# Design review: a minibinder for a WYL domain-containing protein

The target was a WYL domain-containing protein from Lachnospiraceae, and its sequence here may represent a single domain. The site combined a leucine-rich helical patch, an adjoining loop and a largely acidic region.

Target sequence: MGNTINLGRMISCEKYNGTLSLEKDNLLRPRKVIFELVDKRNALERVLLHFAHFEKHVKKLDDLHYLITIFYDKEDETEMLIRILSFGPMIKVTAPKHFVGLIKKRLIEQKSCGL

Starting minibinder, 82 residues: GEEEFYRIIEEYVDERIREDGGESPRLARYYLNVKKAIIQIFEIRLKKGEEVSPEEVRELLEEYAPYVERNYKRILRELEAS

Predicted starting complex, target first:
Amino acid sequence: MGNTINLGRMISCEKYNGTLSLEKDNLLRPRKVIFELVDKRNALERVLLHFAHFEKHVKKLDDLHYLITIFYDKEDETEMLIRILSFGPMIKVTAPKHFVGLIKKRLIEQKSCGL
Amino acid sequence: GEEEFYRIIEEYVDERIREDGGESPRLARYYLNVKKAIIQIFEIRLKKGEEVSPEEVRELLEEYAPYVERNYKRILRELEAS
Repeated sequence: MGNTINLGRMISCEKYNGTLSLEKDNLLRPRKVIFELVDKRNALERVLLHFAHFEKHVKKLDDLHYLITIFYDKEDETEMLIRILSFGPMIKVTAPKHFVGLIKKRLIEQKSCGL
Repeated sequence: GEEEFYRIIEEYVDERIREDGGESPRLARYYLNVKKAIIQIFEIRLKKGEEVSPEEVRELLEEYAPYVERNYKRILRELEAS
């Protein structure tokens, strides 16, 4: 009979519980995106599920509006961009400037294609 | 809320971690974040005054399981390609 708690599970749990303190280490920090969310049609719940595998901070601004921060690895940036765009007008990315630029570039390219 | 819905969520996530996540710290991290997100969703529902039953927890997990599995398979392919 094996151990009910394996070493890999314990290590991963402790790392994630401690990861919130890493935001101050510039070179070791994951990337992040910050956006405002309008919670219509259960958008808050849908964001939590569609980005479930990412570390997230949720701040309530008012009855319908939230400020959400999602931390992601560099390798996931294209997926982040595509998923955020799929929420349409319910999400407004506010930071960082790099990510806002990626959003604007994709929207310009879509408009140029037409169609 | 009800301690039973926490148990259902933990059993689901722990099973996935046991089967898949022990081979990759990145996959383990993803499943731990999924556990946190699902718990947060049900806390939001409870705060709104909605009732949450064990059946609703299972239905939500099954409805969104394809998203979790698709990301898992993508991560596995990326790990195998590297």

Initially, the binder's second helix lay across target Leu44, Leu48 and Leu49 and hydrogen-bonded to the loop backbone at target Ala52 and His53. Its third helix reached from target Leu49 to target Asp76, Glu79 and Arg83. All structures and binding changes were computed, not measured. Each design was compared with its parent, the best design up to that point.

## 1. Asp14Glu and Leu32Met

Asp14Glu with Leu32Met left predicted affinity essentially unchanged, and the parent was kept. Binder position 14, in the first helix, had no stable target contact either way. In the second helix, methionine lost leucine's packing against target Cys13 as the pose shifted, suggesting that this contact was dispensable.

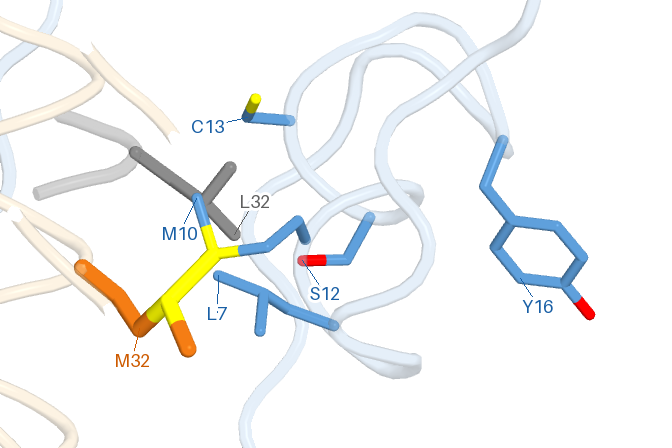
Leu32Met near target Cys13 and Tyr16, with the old side chain gray, the new one orange and target residues blue. In every panel, a dashed line is a polar contact in that particular model; the text counts only contacts that most of the models share.

## 2. Arg29Tyr and Ala37Leu

Predicted affinity was lower with Arg29Tyr and Ala37Leu, both in the second helix, and the binder could not be placed reliably. Its Arg29 had had no steady partner, whereas its Ala37 had rested against target Ala52. Leucine may have been too bulky there, although it was not tested alone.

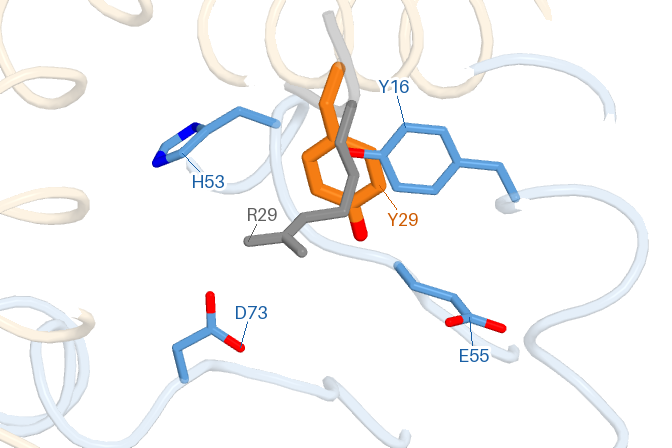
Arg29Tyr overlaid on the parent's pose, near target His53 and Glu55.

## 3. Arg26Ile and Ile38Pro

Arg26Ile with Ile38Pro came out behind in the prediction, leaving the pose uncertain. Isoleucine could not replace the salt bridge from binder Arg26 to target Asp76. Binder Ile38 had made no lasting contact, but proline lacks a backbone amide hydrogen and may have disrupted the second helix.

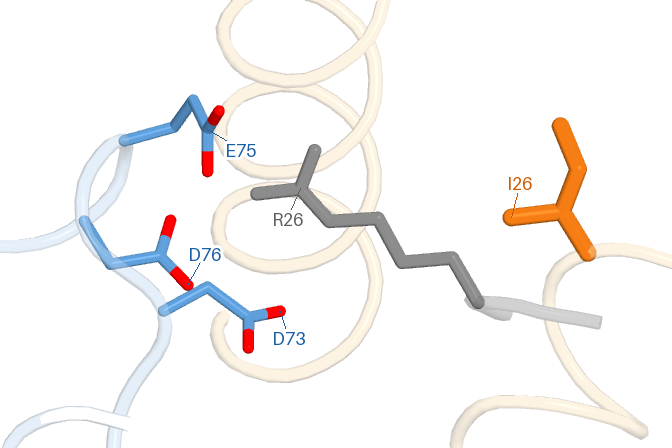
Arg26Ile superimposed on the parent's pose, beside target Asp73, Glu75 and Asp76.

## 4. Arg45Pro and Asn71Leu

The predicted effect of Arg45Pro and Asn71Leu was negative, and no dependable pose emerged. Binder Arg45 had formed a salt bridge with target Glu45, and binder Asn71, in the third helix, had hydrogen-bonded to target Arg83. Neither replacement could supply those interactions, and proline also risked distorting the second helix.

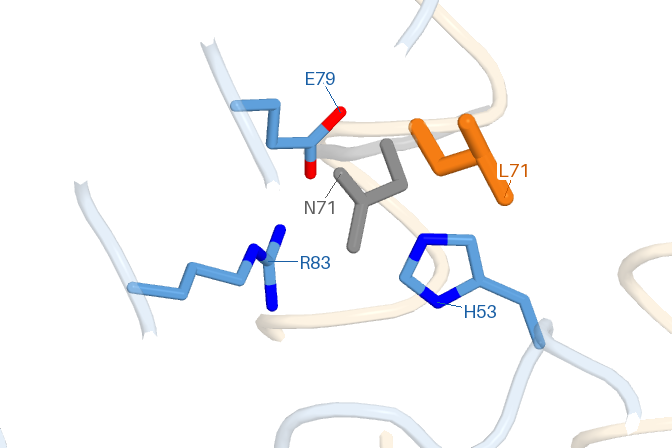
Asn71Leu laid onto the parent's pose, with target His53, Glu79 and Arg83.

## 5. Ala28Ser and Leu60Val

Ala28Ser and Leu60Val came out level with the parent in the prediction and were not retained. The pose shifted, and binder position 28 lost a glancing contact with target Tyr16. In the third helix, the shorter valine only grazed target Leu49, so leucine's fuller packing appeared nonessential.

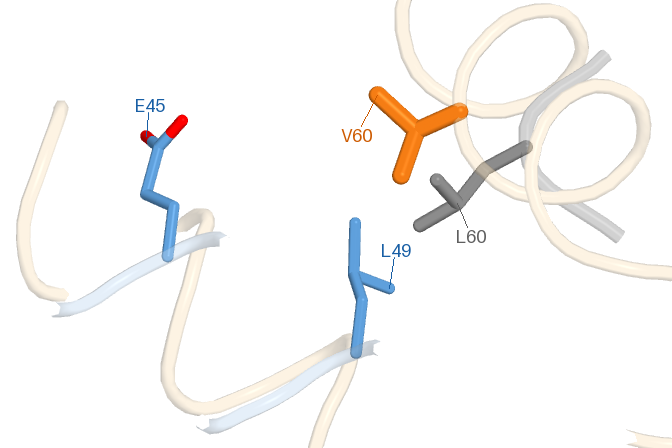
Leu60Val beside target Glu45 and Leu49.

## 6. Gln40Tyr and Tyr64Phe

Predicted affinity held steady with Gln40Tyr and Tyr64Phe, so the parent remained. Binder Tyr40 kept glutamine's contact with target Leu48 and added target Val58, while binder Phe64 still lay against target Leu49. The binder adopted a different pose, making the value of the added packing hard to judge.

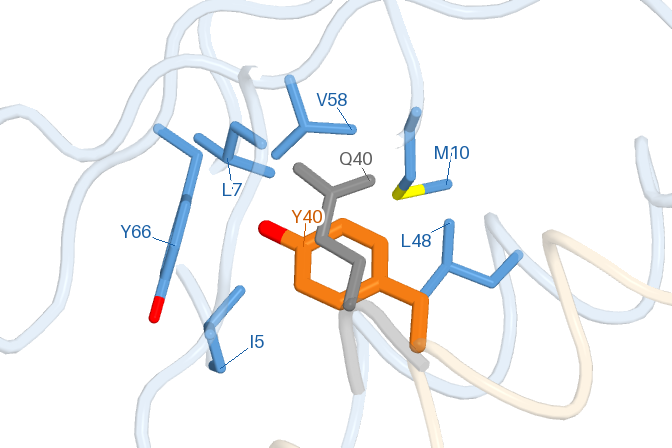
Gln40Tyr with target residues including Leu48, Val58 and Tyr66.

## 7. Arg29Asn, Ala37Gly, Arg45Asn and Leu60Val

Together, Arg29Asn, Ala37Gly, Arg45Asn and Leu60Val were expected to reduce affinity. The pose was unresolved. The binder had given up the methyl group that met target Ala52 and the charge that paired with target Glu45. These seemed likelier causes than its position 29, which had lacked a stable contact, or Leu60Val, tolerated in design 5.

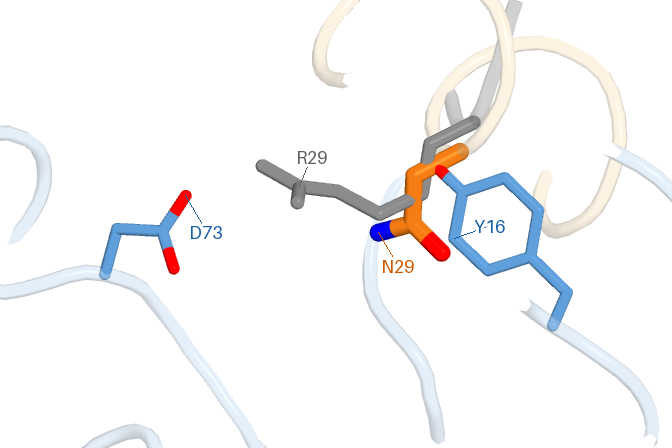
Arg29Asn overlaid on the parent's pose, near target Tyr16 and Asp73.

## 8. Tyr30His, Arg45Lys, Leu60Glu and Tyr67Phe

Tyr30His, Arg45Lys, Leu60Glu and Tyr67Phe lowered predicted affinity and gave no trustworthy pose. The original residues had contacted target His53, Glu45, Leu49 and His50, respectively. Placing a charged glutamate beside the target's nonpolar Leu49 was the least conservative change, but any of the mutations could have contributed.

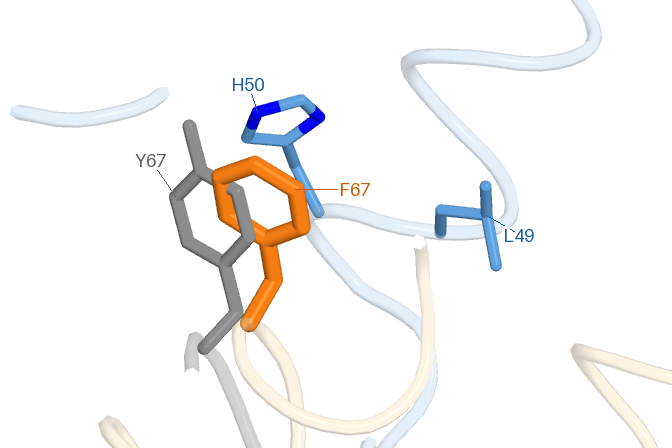
Tyr67Phe superimposed on the parent's pose, beside target Leu49 and His50.

## 9. Ile17Met, Arg26Ala, Arg29Glu and Leu32Tyr

The design with Ile17Met, Arg26Ala, Arg29Glu and Leu32Tyr fell behind in the prediction, and its placement was unclear. Binder positions 17 and 29 had lacked steady partners, while binder Leu32 had touched target Cys13. As in design 3, losing the arginine that paired with target Asp76 was a plausible cost.

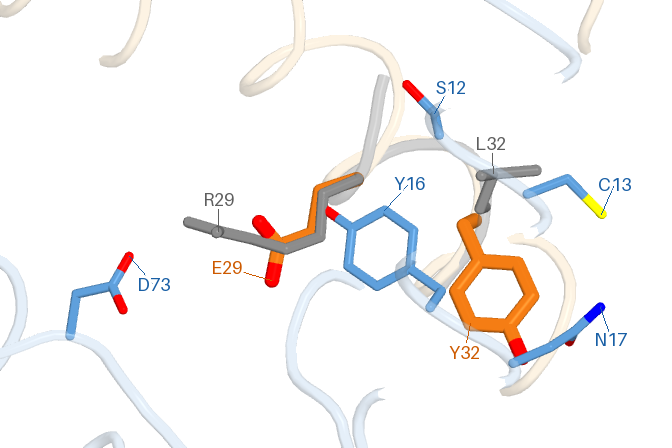
Arg29Glu and Leu32Tyr laid onto the parent's pose, near target Cys13, Tyr16 and Asp73.

## 10. Arg26Glu and Lys48Ala

Arg26Glu and Lys48Ala had a negative predicted effect, with no convincing pose. Binder Lys48 had only brushed target Asp39. The charge reversal at binder position 26 probably mattered more, since it could turn attraction to target Asp76 into repulsion.

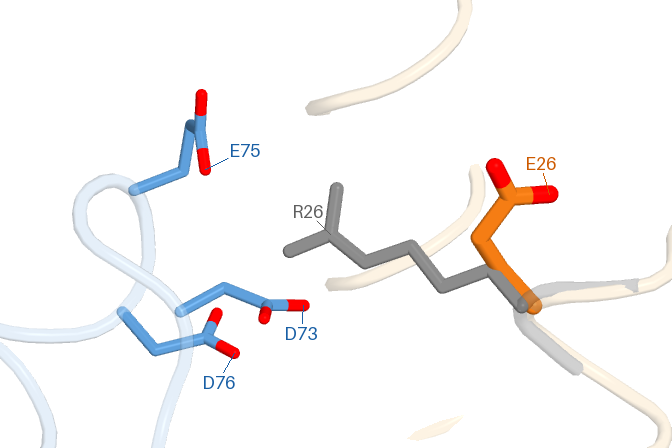
Arg26Glu overlaid on the parent's pose, with target Asp73, Glu75 and Asp76.

## 11. Asn71Trp

Asn71Trp was expected to enhance affinity and was carried forward. In place of asparagine's hydrogen bond to target Arg83, tryptophan packed against target His53, Phe54 and Glu79 and hydrogen-bonded to target Asp76. A broad ring with a hydrogen-bond donor plausibly suited this mixed aromatic and acidic surface. The pose also shifted, bringing binder Arg26 against target Asp73 and into a salt bridge with target Glu75, and binder Tyr67 against target Arg83.

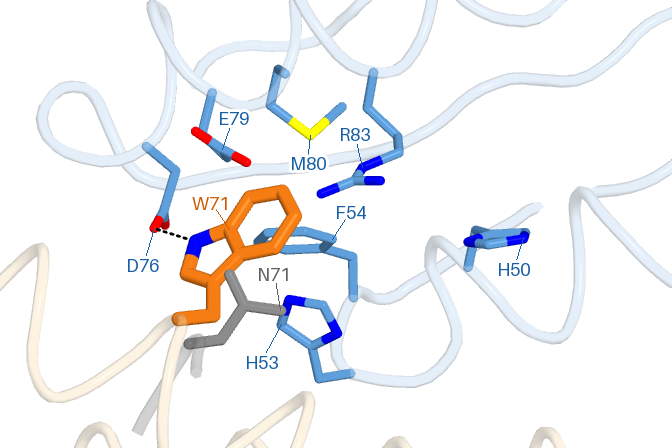
Asn71Trp near target His53, Phe54, Asp76 and Glu79, with the parent laid onto the new pose.

## 12. Ala37Ser and Ile75Lys

Predicted affinity was higher with Ala37Ser and Ile75Lys, and this design became the parent. Serine preserved alanine's packing on target Ala52 while adding hydrogen bonds to that residue's backbone and to target Lys56. In the third helix, isoleucine had leaned on target Glu75 and Asp76; lysine kept the former contact and formed a salt bridge with the latter.

Either mutation could explain the gain. It came even though the shifted pose cost binder Arg26 its packing on target Asp73, binder Tyr30 a hydrogen bond to target Asp76, and binder Tyr67 a contact with target His53.

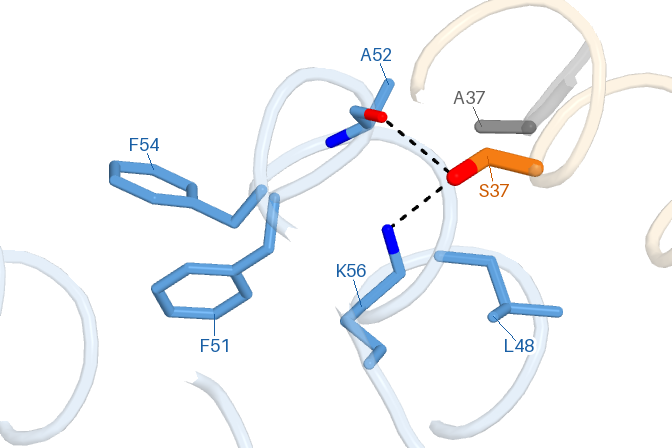
Ala37Ser beside target Ala52 and Lys56.

## 13. Arg26Lys and Ser37Asp

Arg26Lys with Ser37Asp was expected to reduce affinity sharply, and no reliable pose was found. Lysine kept the charge of binder Arg26 but perhaps lacked the geometry to bridge target Asp73 and Glu75. Aspartate, larger than serine and normally unable to donate a side-chain hydrogen bond, may have fitted poorly against the backbone of target Ala52.

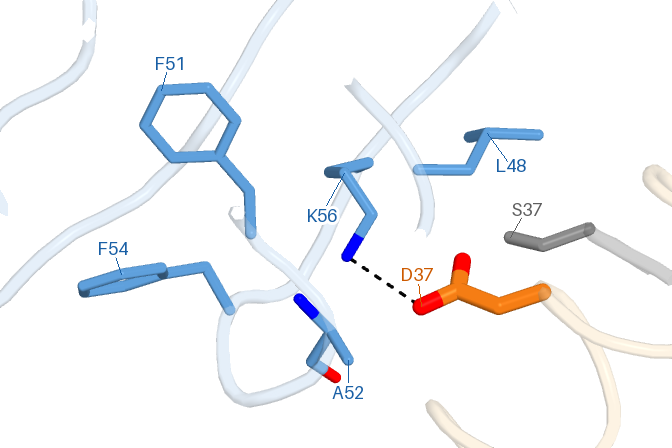
Ser37Asp with target Phe51, Ala52 and Lys56.

## 14. Ile41Lys, Leu60Tyr, Tyr64Leu and Trp71Arg

Ile41Lys, Leu60Tyr, Tyr64Leu and Trp71Arg came out far behind in the prediction, without a settled pose. Binder positions 41, 60 and 64 had all packed around target Leu49, so their replacements may have spoiled that nonpolar cluster, particularly by introducing lysine's charge. The binder also lost the ring that had met target His53 and Phe54.

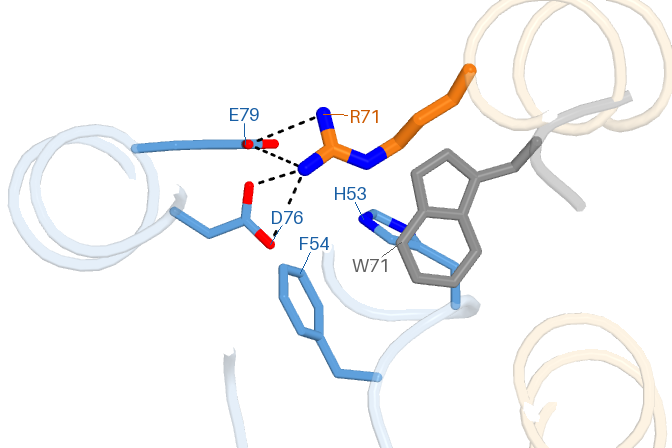
Trp71Arg near target His53, Phe54, Asp76 and Glu79.

## 15. Ile41Val and Tyr64His

The predicted effect of Ile41Val and Tyr64His was positive, and both were kept. Valine preserved isoleucine's contacts with target Glu45, Leu48 and Leu49. Histidine still packed against target Leu49 but lost tyrosine's hydrogen bond to its backbone and the contact with target Ala52. The pose shifted, and the contacts alone did not explain the gain.

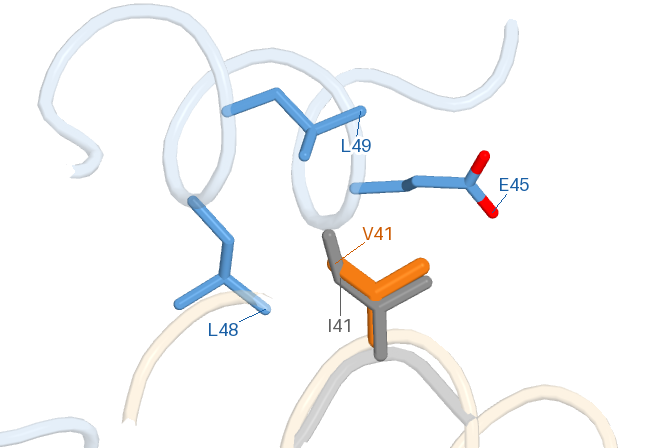
Ile41Val beside target Glu45, Leu48 and Leu49, with the parent overlaid on the new pose.

## 16. Trp71Asn

The reversion Trp71Asn made little difference to predicted affinity, and the parent kept tryptophan. Its ring had rested on target His53 and Asp76, whereas asparagine, in a shifted pose, only skimmed target Glu79. Tryptophan's earlier advantage therefore seemed to depend on the surrounding sequence.

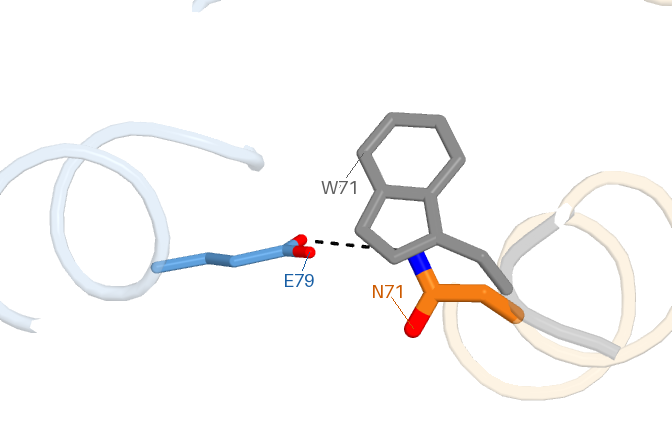
Trp71Asn near target Glu79, with the parent superimposed on the new pose.

## 17. Glu2Ser, Gly21Ala, Lys73Arg and Ser82Gln

Glu2Ser, Gly21Ala, Lys73Arg and Ser82Gln came out ahead in the prediction and were all carried forward. None of these helix and loop positions held a steady target contact before or after. The pose shifted and binder Lys75 gained packing against target Glu75 and Asp76, suggesting an indirect benefit that could not be assigned to one mutation.

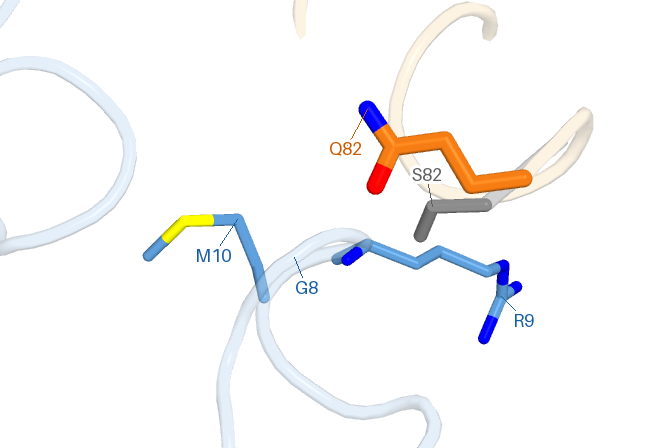
Ser82Gln with target Gly8, Arg9 and Met10, the parent laid onto the new pose.

## 18. Val41Ala, Ile44Leu, Arg45Tyr and Lys75Gln

Predicted affinity was much lower with Val41Ala, Ile44Leu, Arg45Tyr and Lys75Gln. Binder positions 41 and 44 kept their packing partners, and the latter added target Glu45. However, binder Tyr45 replaced the salt bridge to target Glu45 with packing on it and target Asn42. Binder Gln75 gave up lysine's bridges to target Asp73, Glu75 and Asp76.

In the shifted pose, binder Arg26 also lost its bridge to target Glu75. Lost charge pairing was a likely cause, despite new bridges from binder Lys48 and Arg74 to target Asp39 and Asp76, respectively.

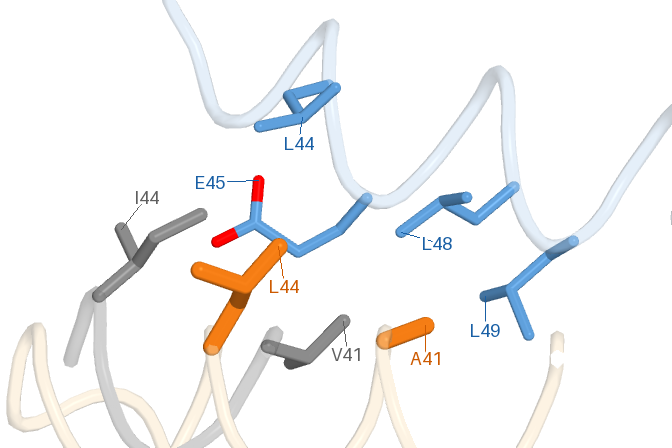
Val41Ala and Ile44Leu beside target Leu44, Glu45, Leu48 and Leu49.

## 19. Arg26Lys, Ser37Ile, Val41Lys and Trp71Gln

Arg26Lys, Ser37Ile, Val41Lys and Trp71Gln had a strongly negative predicted effect and left the pose in doubt. The binder lost the arginine bridging target Asp73 and Glu75 and the ring against target His53 and Phe54. Extra bulk beside target Ala52 and a charge beside target Leu48 and Leu49 may also have hurt, echoing designs 2 and 14.

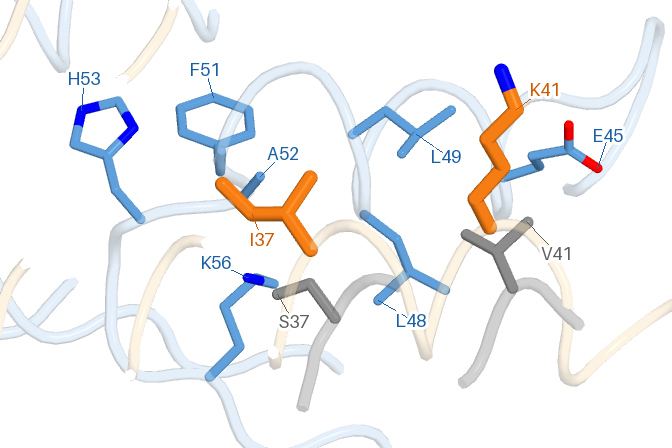
Ser37Ile and Val41Lys overlaid on the parent's pose, near target Leu48, Leu49, Ala52 and Lys56.

## The final design and what the target favored

Design 17 was the best overall, with a confidently modelled interface and much higher predicted affinity than the start. It carried Glu2Ser, Gly21Ala, Ala37Ser, Ile41Val, Tyr64His, Asn71Trp, Lys73Arg, Ile75Lys and Ser82Gln.

Final sequence: GSEEFYRIIEEYVDERIREDAGESPRLARYYLNVKKSIIQVFEIRLKKGEEVSPEEVRELLEEHAPYVERWYRRKLRELEAQ

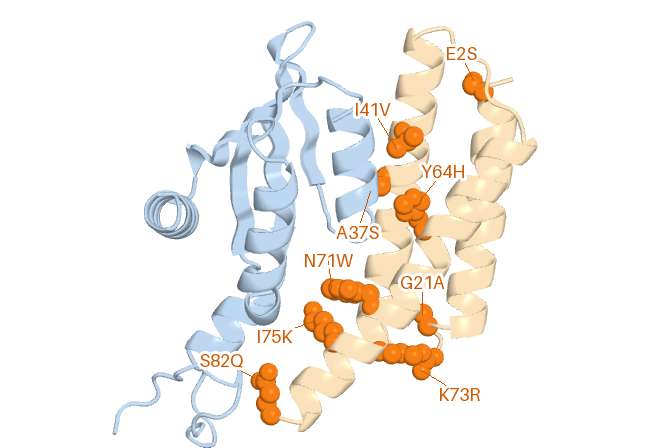
The final complex, with the target pale blue, the binder pale orange and side chains that differ from the start as orange spheres.

The predictions favored positive side chains facing the target's acids: binder Arg26 and Lys75 at the patch formed by target Asp73, Glu75 and Asp76, and binder Arg45 opposite target Glu45. Every design replacing either arginine fell behind, even with lysine, although always alongside other mutations.

At the target loop, they favored a small residue at binder position 37, with serine adding hydrogen bonds. Binder Asn33 and Val34 bonded to the loop backbone but were never varied. Binder Trp71 covered target His53 and Phe54, helping when introduced but appearing dispensable later. Against the target's leucines, the favored binder used aliphatic Val41, Ile44 and Leu60, with a ring at position 64.

The predictions argued against proline in the binder's second helix, bulk or negative charge at its position 37, and charge at its positions 41 and 60, though each caution rested on combined mutations.